# A nanobody against proteasome 26S non-ATPase subunit 5

A tryptophan, set in a helix among leucines and a methionine, was the most distinctive residue of this site on proteasome 26S non-ATPase subunit 5, from Euarchontoglires. The binder was a 124-residue nanobody. All structures and binding effects here were computed, and none was measured.

The target: MRIGYQAKNASTELKIRCLDAVSSLLYLPPEQQTDDLLRMTESWFSSLSQDPLELFRGISSQPFPELHCAALKVFTAIANQPWAQKLMFNSPGFVEYVMDRSVERDKASKDAKYELVKALANSKTIAEIFGNPNYLRLRTYLSEGPYYVKPVSTTAVEGAE

The starting nanobody: QVQLQESGGGLVQTGGSLRLSCKASGRTSGFDALAWSRQAPGKQREFVASIFGDDDATYYSGSVKGRFTVSRDNAKETVYLQMNDLKPEDSAVYYCAALSSSSPLTESVLGAYWGRGTQVTVSS

Predicted complex (target, then binder):
Amino acid sequence: MRIGYQAKNASTELKIRCLDAVSSLLYLPPEQQTDDLLRMTESWFSSLSQDPLELFRGISSQPFPELHCAALKVFTAIANQPWAQKLMFNSPGFVEYVMDRSVERDKASKDAKYELVKALANSKTIAEIFGNPNYLRLRTYLSEGPYYVKPVSTTAVEGAE
Amino acid sequence: QVQLQESGGGLVQTGGSLRLSCKASGRTSGFDALAWSRQAPGKQREFVASIFGDDDATYYSGSVKGRFTVSRDNAKETVYLQMNDLKPEDSAVYYCAALSSSSPLTESVLGAYWGRGTQVTVSS
């Protein structure tokens, strides 16, 4: 609970260090993702605030690229853990936030978002939890790369014009 | 910022024991969670053991379960890792990371803390 207060109210530099510590505490290599350790990381995450996913999403929306990257690293640390995928899927707007390339404008932020997408897309449980349409969106994102820009349509639309 | 300091590493023979400690430099009221991790040369950092919450719930990786014990000294704000029956594959730099909190009645900054690591070397 109180960890979330620091991440919200501290200076940008201190917030980044807090986010790095949270990422370090929550990360499990795939070979260590036993049921017991997954319960541990879920318990730690849920203890960070009343709504930890929204806490970190709110931090990631601030206009500081280093802070944005650090918050994305928290999501990346838990991205292939099934409990985290369930939280992400069930959080209103979170999947759309992940897929939205326009949020990141600088190279470092785009690289950080791509690492999050890669971790999600490569999870063995993501298609089951996010569903096939969202899984395909992640795979498309991955294949397009971190710097892809969608073409702008200039074709007039019949009936609307 | 408060800094964590690991101590107690060293050289030990196979089957031996070491006790690591993780203590904050500066003042703190204790840790909400602490994890021990380790990294051997050329390998990815891996989870070792942790202690969490008001009930001091403990967790262990499969490779150390039954041999390592994590414990906490509430009065001294120190967390220990007792490592028994050490094996050459336990050789690594051991790191602690911890989070502490302060009273919500003060606008204290919660500390995110990392140690610099302590070397454990287990010889054949």

Numbering runs sequentially along each chain, with no antibody scheme. Initially, the binder's A33, A35, S50 and F52 surrounded that tryptophan, the target's W44. The binder's F47 and Y59 lay against target M40, while CDR3 reached target C18, A21, L25 and L48. Each round was compared with the template, the best design up to that point.

## 1. Position 50

Our calculations indicated that S50→N strongly disfavored complex formation. The CDR2 serine had rested against target W44, and with asparagine no reliable pose emerged. A longer polar side chain may have found too little room beside the ring. The template kept its serine.

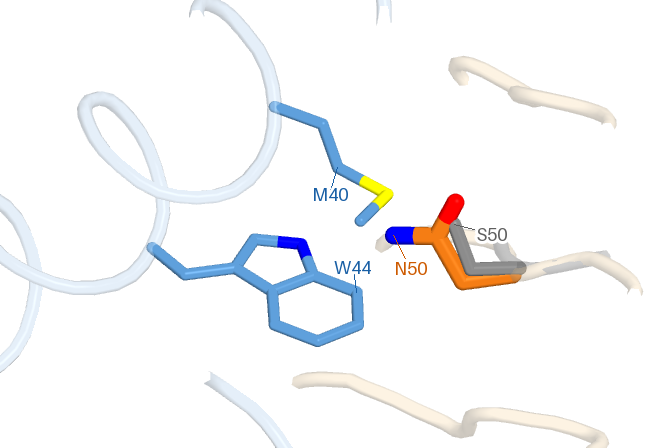
S50→N near target M40 and W44, with the variant overlaid on the earlier pose, the old side chain gray, the new one orange and target residues blue. Each close-up shows one of several predicted models, with close polar atoms joined by dashes; the text goes by what most predictions agree on, which may be fewer bonds.

## 2. Positions 50 and 101

Owing to S50→D and S101→Y, the modelled complex weakened sharply. Again the binder could not be placed with confidence. Aspartate would have brought a charge against target W44, although the tyrosine, replacing a CDR3 serine without a stable contact, could also have contributed. Neither was kept.

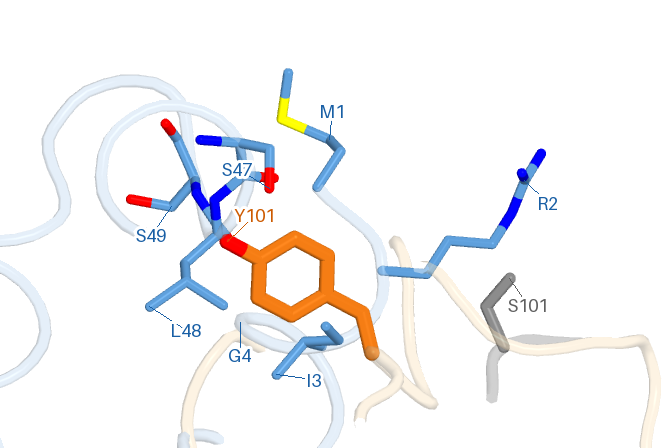
S101→Y near target M1, R2, I3, G4, S47, L48 and S49, with the variant overlaid on the earlier pose.

## 3. Positions 50 and 59

Two changes were made in CDR2: S50→V and Y59→L. The predicted outcome was a steep decline in binding. No dependable pose remained, and the template stood. Leucine removed the ring that had met target M40, so valine's share was uncertain. Still, every replacement for S50 had been larger, which suggested a tight space beside target W44.

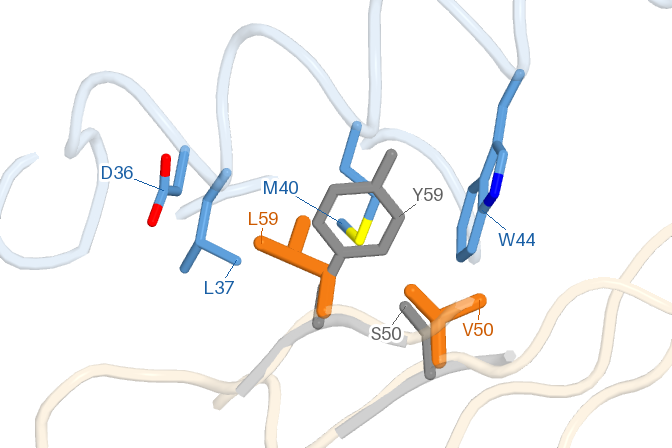
Y59→L and S50→V near target D36, L37, M40 and W44, with the variant overlaid on the earlier pose.

## 4. Position 59

Our calculations indicated that Y59→W favored complex formation. Tyrosine had touched target M40; tryptophan kept that contact and reached target D36 as well. Methionine sits well against aromatic faces, and the broader ring probably covered more of this helix. The variant became the template.

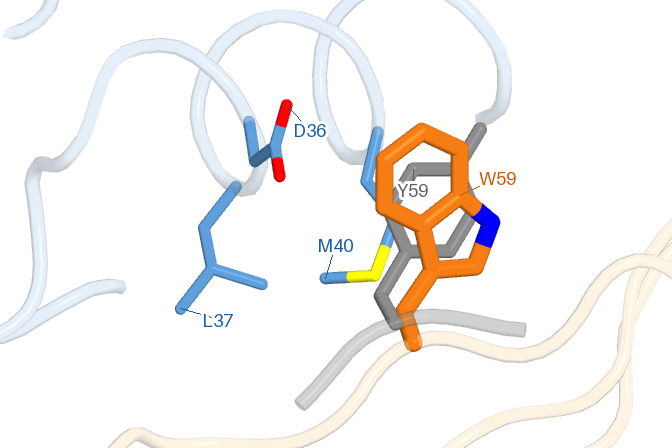
Y59→W beside target D36, L37 and M40.

## 5. Positions 32 and 113

With D32→T and Y113→K, the computed complex weakened greatly. D32, in CDR1, had had no regular partner, whereas Y113, in CDR3, had leaned on target C18. Trading that ring for a charge was one plausible cause, but the variant gave no trustworthy pose and the substitutions were not separated. Both were dropped.

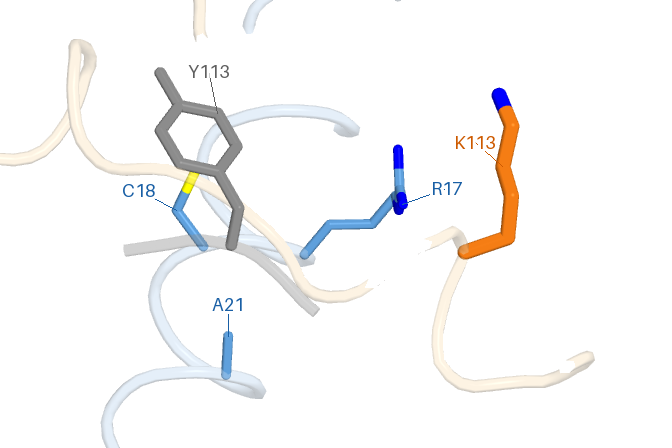
Y113→K near target R17, C18 and A21, with the variant overlaid on the earlier pose.

## 6. Positions 33 and 35

CDR1 received two changes: A33→F and A35→S. The predicted outcome was a large improvement in binding. Both alanines had touched target W44. Serine still did, but phenylalanine made no lasting contact. The binder resettled, its L34 meeting target L25, while its F52 left target S43 and its L99 left target W44.

The benefit may therefore have come from how the whole binder sat, and neither substitution could take the credit alone. Both entered the template.

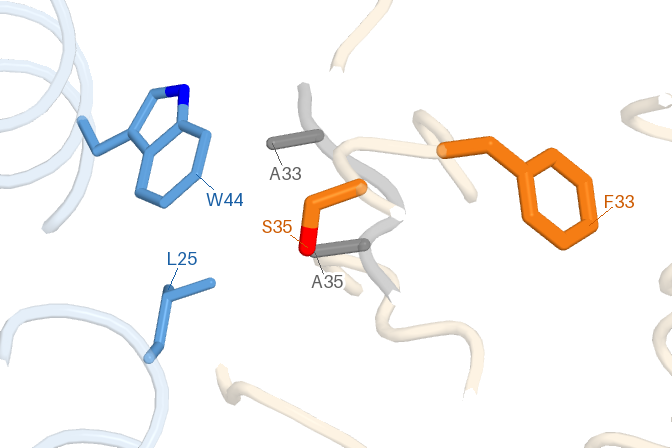
A35→S and A33→F with target L25 and W44.

## 7. Positions 104 and 105

Our calculations indicated that P104→M with L105→Q strongly disfavored the complex. In CDR3, proline had covered target L14, K15 and C18, and leucine had met target K15, C18, L19 and I59. Afterward, methionine lay on target L48 and L55, and glutamine had no stable partner. The pose moved, and framework Q44 lost its hydrogen bond to target Y27.

A rigid proline followed by a nonpolar leucine probably suited this largely hydrophobic patch better. The template retained both.

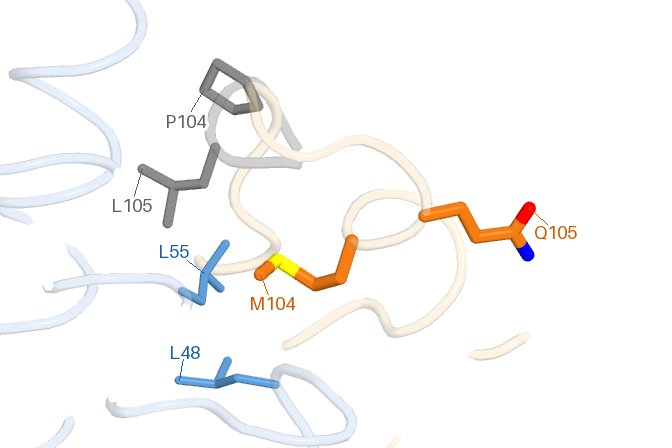
P104→M and L105→Q near target L48 and L55, with the old binder overlaid on the new pose.

## 8. Positions 34 and 108

Owing to L34→I and S108→N, the modelled complex strengthened. Isoleucine gave up the CDR1 leucine's contacts with target L25 and W44, while asparagine, like the CDR3 serine before it, only grazed target L48 and S49. Nearby, the binder's L110 gained packing against target L48. The effect may thus have been indirect, and the pair went into the template together.

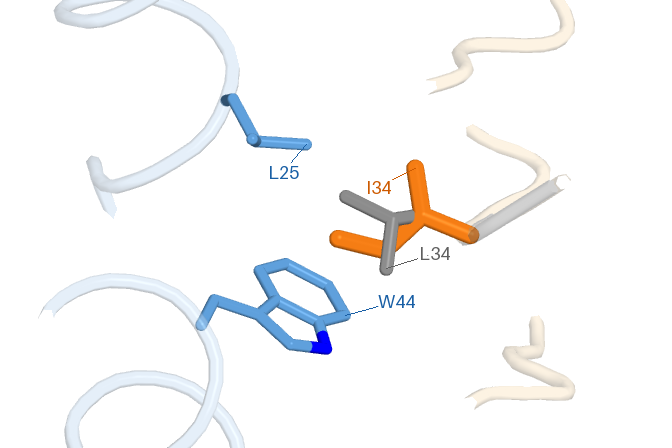
L34→I with target L25 and W44.

## 9. Position 28

One change was made in CDR1: T28→I. The predicted outcome was a large decline in binding. Neither side chain held a contact, yet the binder shifted. Its R45 gained a hydrogen bond to the backbone of target S24, but its S35, L99 and P104 lost target W44, L48 and K15, respectively. Local contacts did not explain the movement, and threonine stayed.

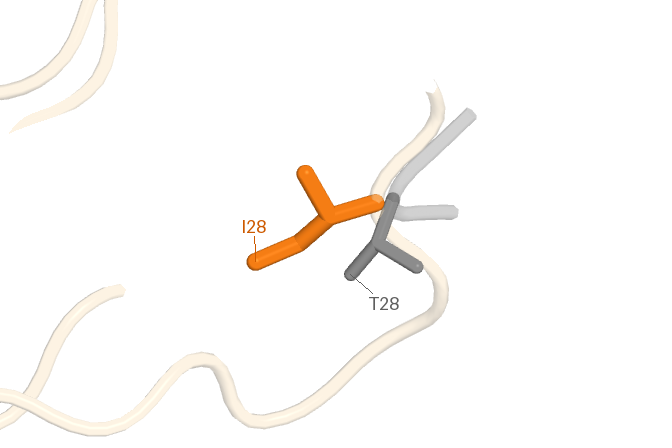
T28→I, with the old binder overlaid on the new pose and no target residue near enough to draw.

## 10. Position 111

Our calculations indicated that G111→S strongly disfavored complex formation. The CDR3 glycine had brushed target C18, and serine did not. Elsewhere, the binder's F47 lost target W44 and its L99 lost target L48. Glycine permits backbone angles that other residues resist, which this loop may have needed. It remained in the template.

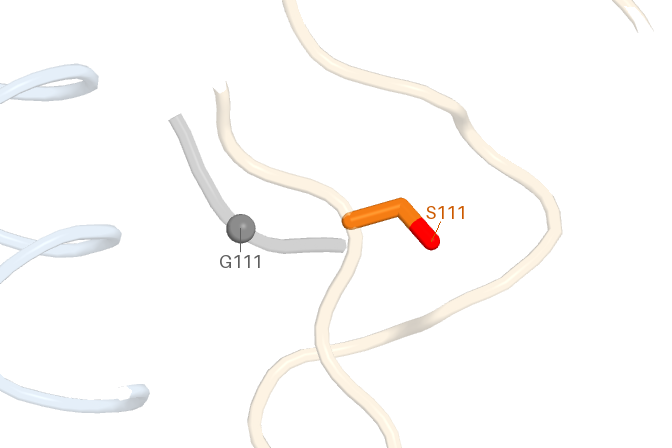
G111→S, with the old binder overlaid on the new pose and no target residue within drawing range.

## 11. Positions 108 and 109

Owing to N108→L and V109→L, the predicted complex became much weaker. Position 108 lost its light touch on target L48 and S49. Position 109 exchanged packing on target L55 for glancing contact with target L14 and C18, and the binder's P104 came off target L14 and K15. The leucines apparently rearranged CDR3, and both were discarded.

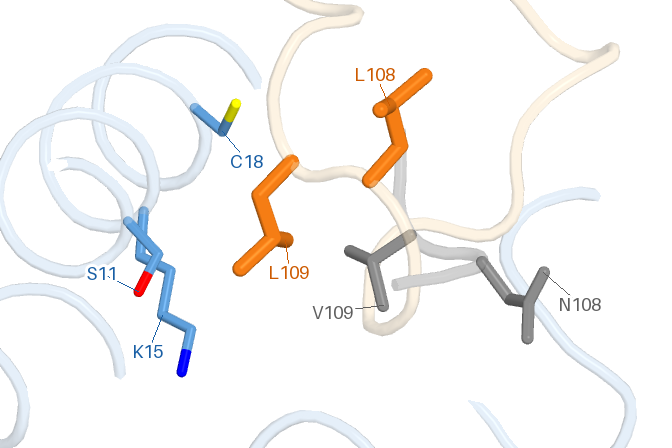
V109→L and N108→L near target S11, K15 and C18, with the old binder overlaid on the new pose.

## 12. Position 99

A change was made in CDR3: L99→V. The computed outcome was a steep decline in binding. Leucine had bridged target L25 and L48. The shorter valine met target W44 instead, while the binder's S35, F47 and S50 all lost that ring. Valine seemed unable to fill the same space, and leucine stayed.

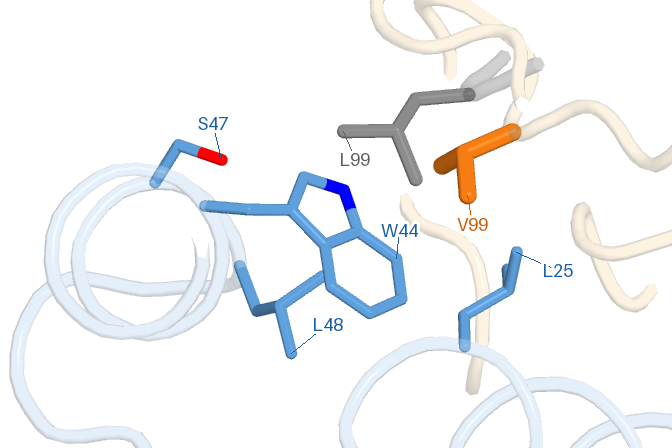
L99→V among target L25, W44, S47 and L48.

## 13. Positions 101 and 103

Our calculations indicated that S101→V with S103→R strongly disfavored the complex. Valine gave CDR3 a new contact with target S47, while arginine lost serine's faint one with target C18. The binder's P104 also left target L14 and K15, and its S35 left target W44. Those losses presumably outweighed the gain, and the template was unchanged.

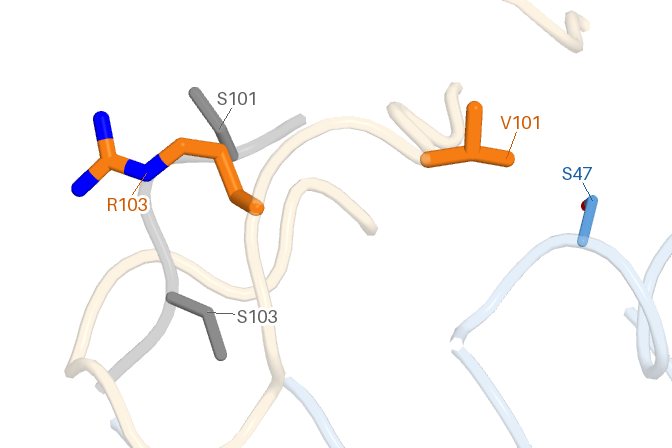
S101→V and S103→R with target S47, and the old binder overlaid on the new pose.

## 14. Position 99

Owing to L99→I, the modelled complex weakened greatly. Isoleucine still reached target L25 and L48, but the pose shifted and the binder's P104 lost target L14, K15 and C18. Like valine, isoleucine branches next to the backbone, so shape probably mattered here beyond hydrophobicity. Leucine was retained.

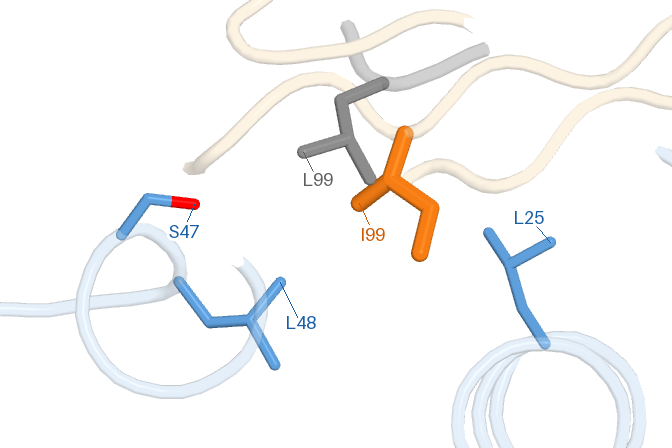
L99→I beside target L25, S47 and L48.

## 15. Positions 32 and 110

Two changes were made: D32→L and L110→I. The predicted outcome was a large decline in binding. The new CDR1 leucine merely skimmed target S47. In CDR3, isoleucine preserved L110's packing on target L48 but lost the hydrogen bond between their backbones. That loss was a plausible cause, though position 32 could not be excluded. Neither went forward.

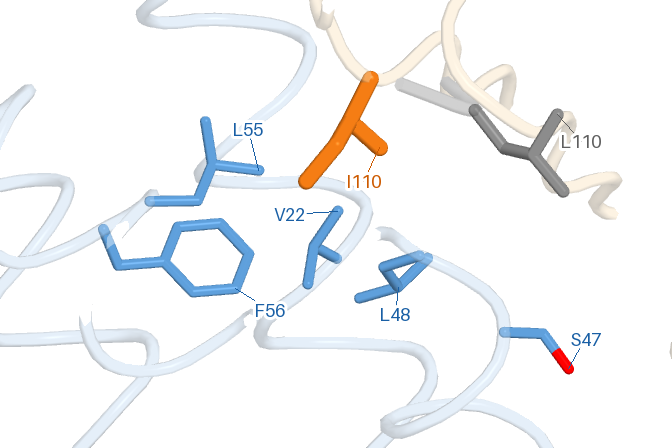
L110→I among target V22, S47, L48, L55 and F56.

## 16. Position 52

Our calculations indicated that F52→L strongly disfavored complex formation. The CDR2 phenylalanine had lain against target W44 and S47, and leucine yielded no credible pose. A flat aromatic face probably fitted the tryptophan in a way a branched chain could not. The template kept F52.

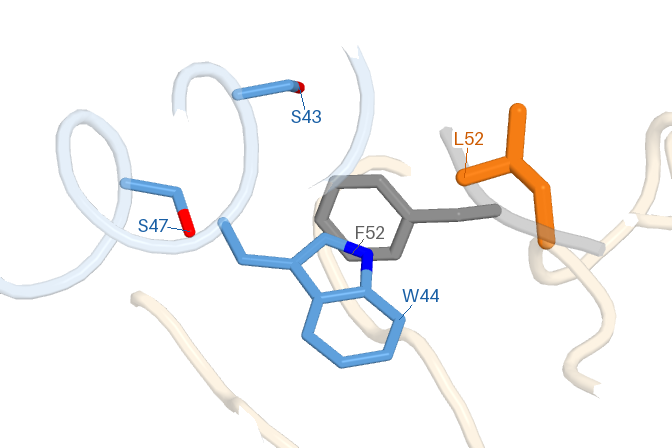
F52→L beside target S43, W44 and S47.

## 17. Positions 52 and 103

With F52→E and S103→R, the computed complex weakened sharply. Glutamate only grazed target S43 and W44, and arginine again lost the light contact with target C18. The pose moved, parting the binder's F47 from target W44 and its P104 from target L14. Losing the ring probably hurt, although arginine may have contributed. Both were set aside.

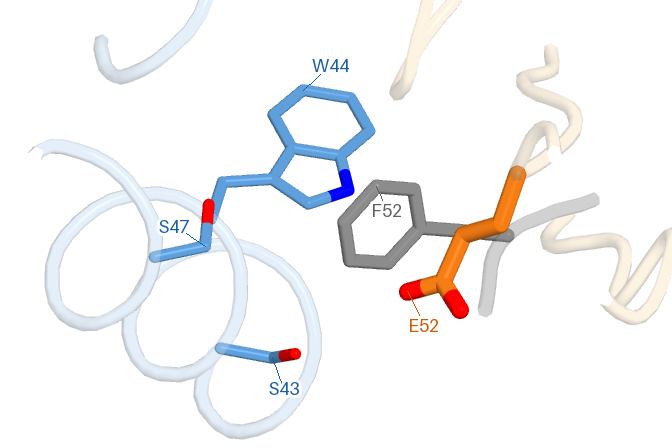
F52→E beside target S43, W44 and S47.

## What the target wanted

The best design came from round 8 and carried A33→F, L34→I, A35→S, Y59→W and S108→N. It was predicted to bind far better than the start, with a confidently modelled interface.

Its sequence: QVQLQESGGGLVQTGGSLRLSCKASGRTSGFDFISWSRQAPGKQREFVASIFGDDDATWYSGSVKGRFTVSRDNAKETVYLQMNDLKPEDSAVYYCAALSSSSPLTENVLGAYWGRGTQVTVSS

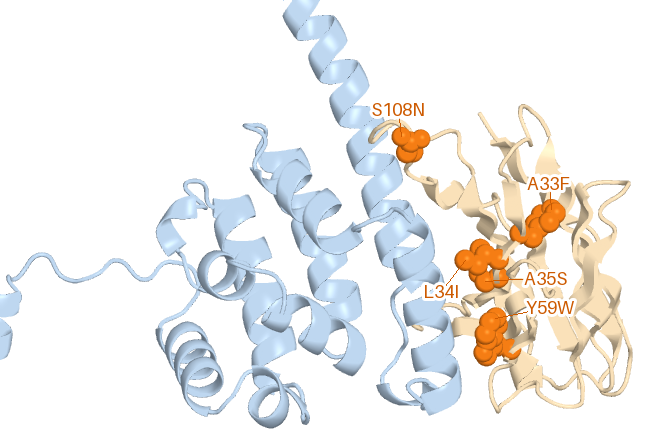
The final complex, with the target pale blue, the binder pale orange and side chains differing from the start as orange spheres.

Around target W44, the predictions favored small serines at binder positions 35 and 50 and phenylalanine at 52, alongside framework F47. They favored a broad tryptophan at 59, over target D36, L37 and M40.

In CDR3, they favored nonpolar side chains of particular shapes: L99 between target L25 and L48, P104 and L105 around target C18, V109 on target L55, and L110 on target L48 with its backbone hydrogen bond intact. The binder's Q44, F47 and W114, never varied, supplied hydrogen bonds to target Y27, Q32 and A21, respectively.

The predictions argued against enlarging position 50, removing the ring at 52, or branching next to the backbone at 99. They also favored keeping T28 and G111, where substitutions made no stable contact themselves yet disturbed packing across the interface.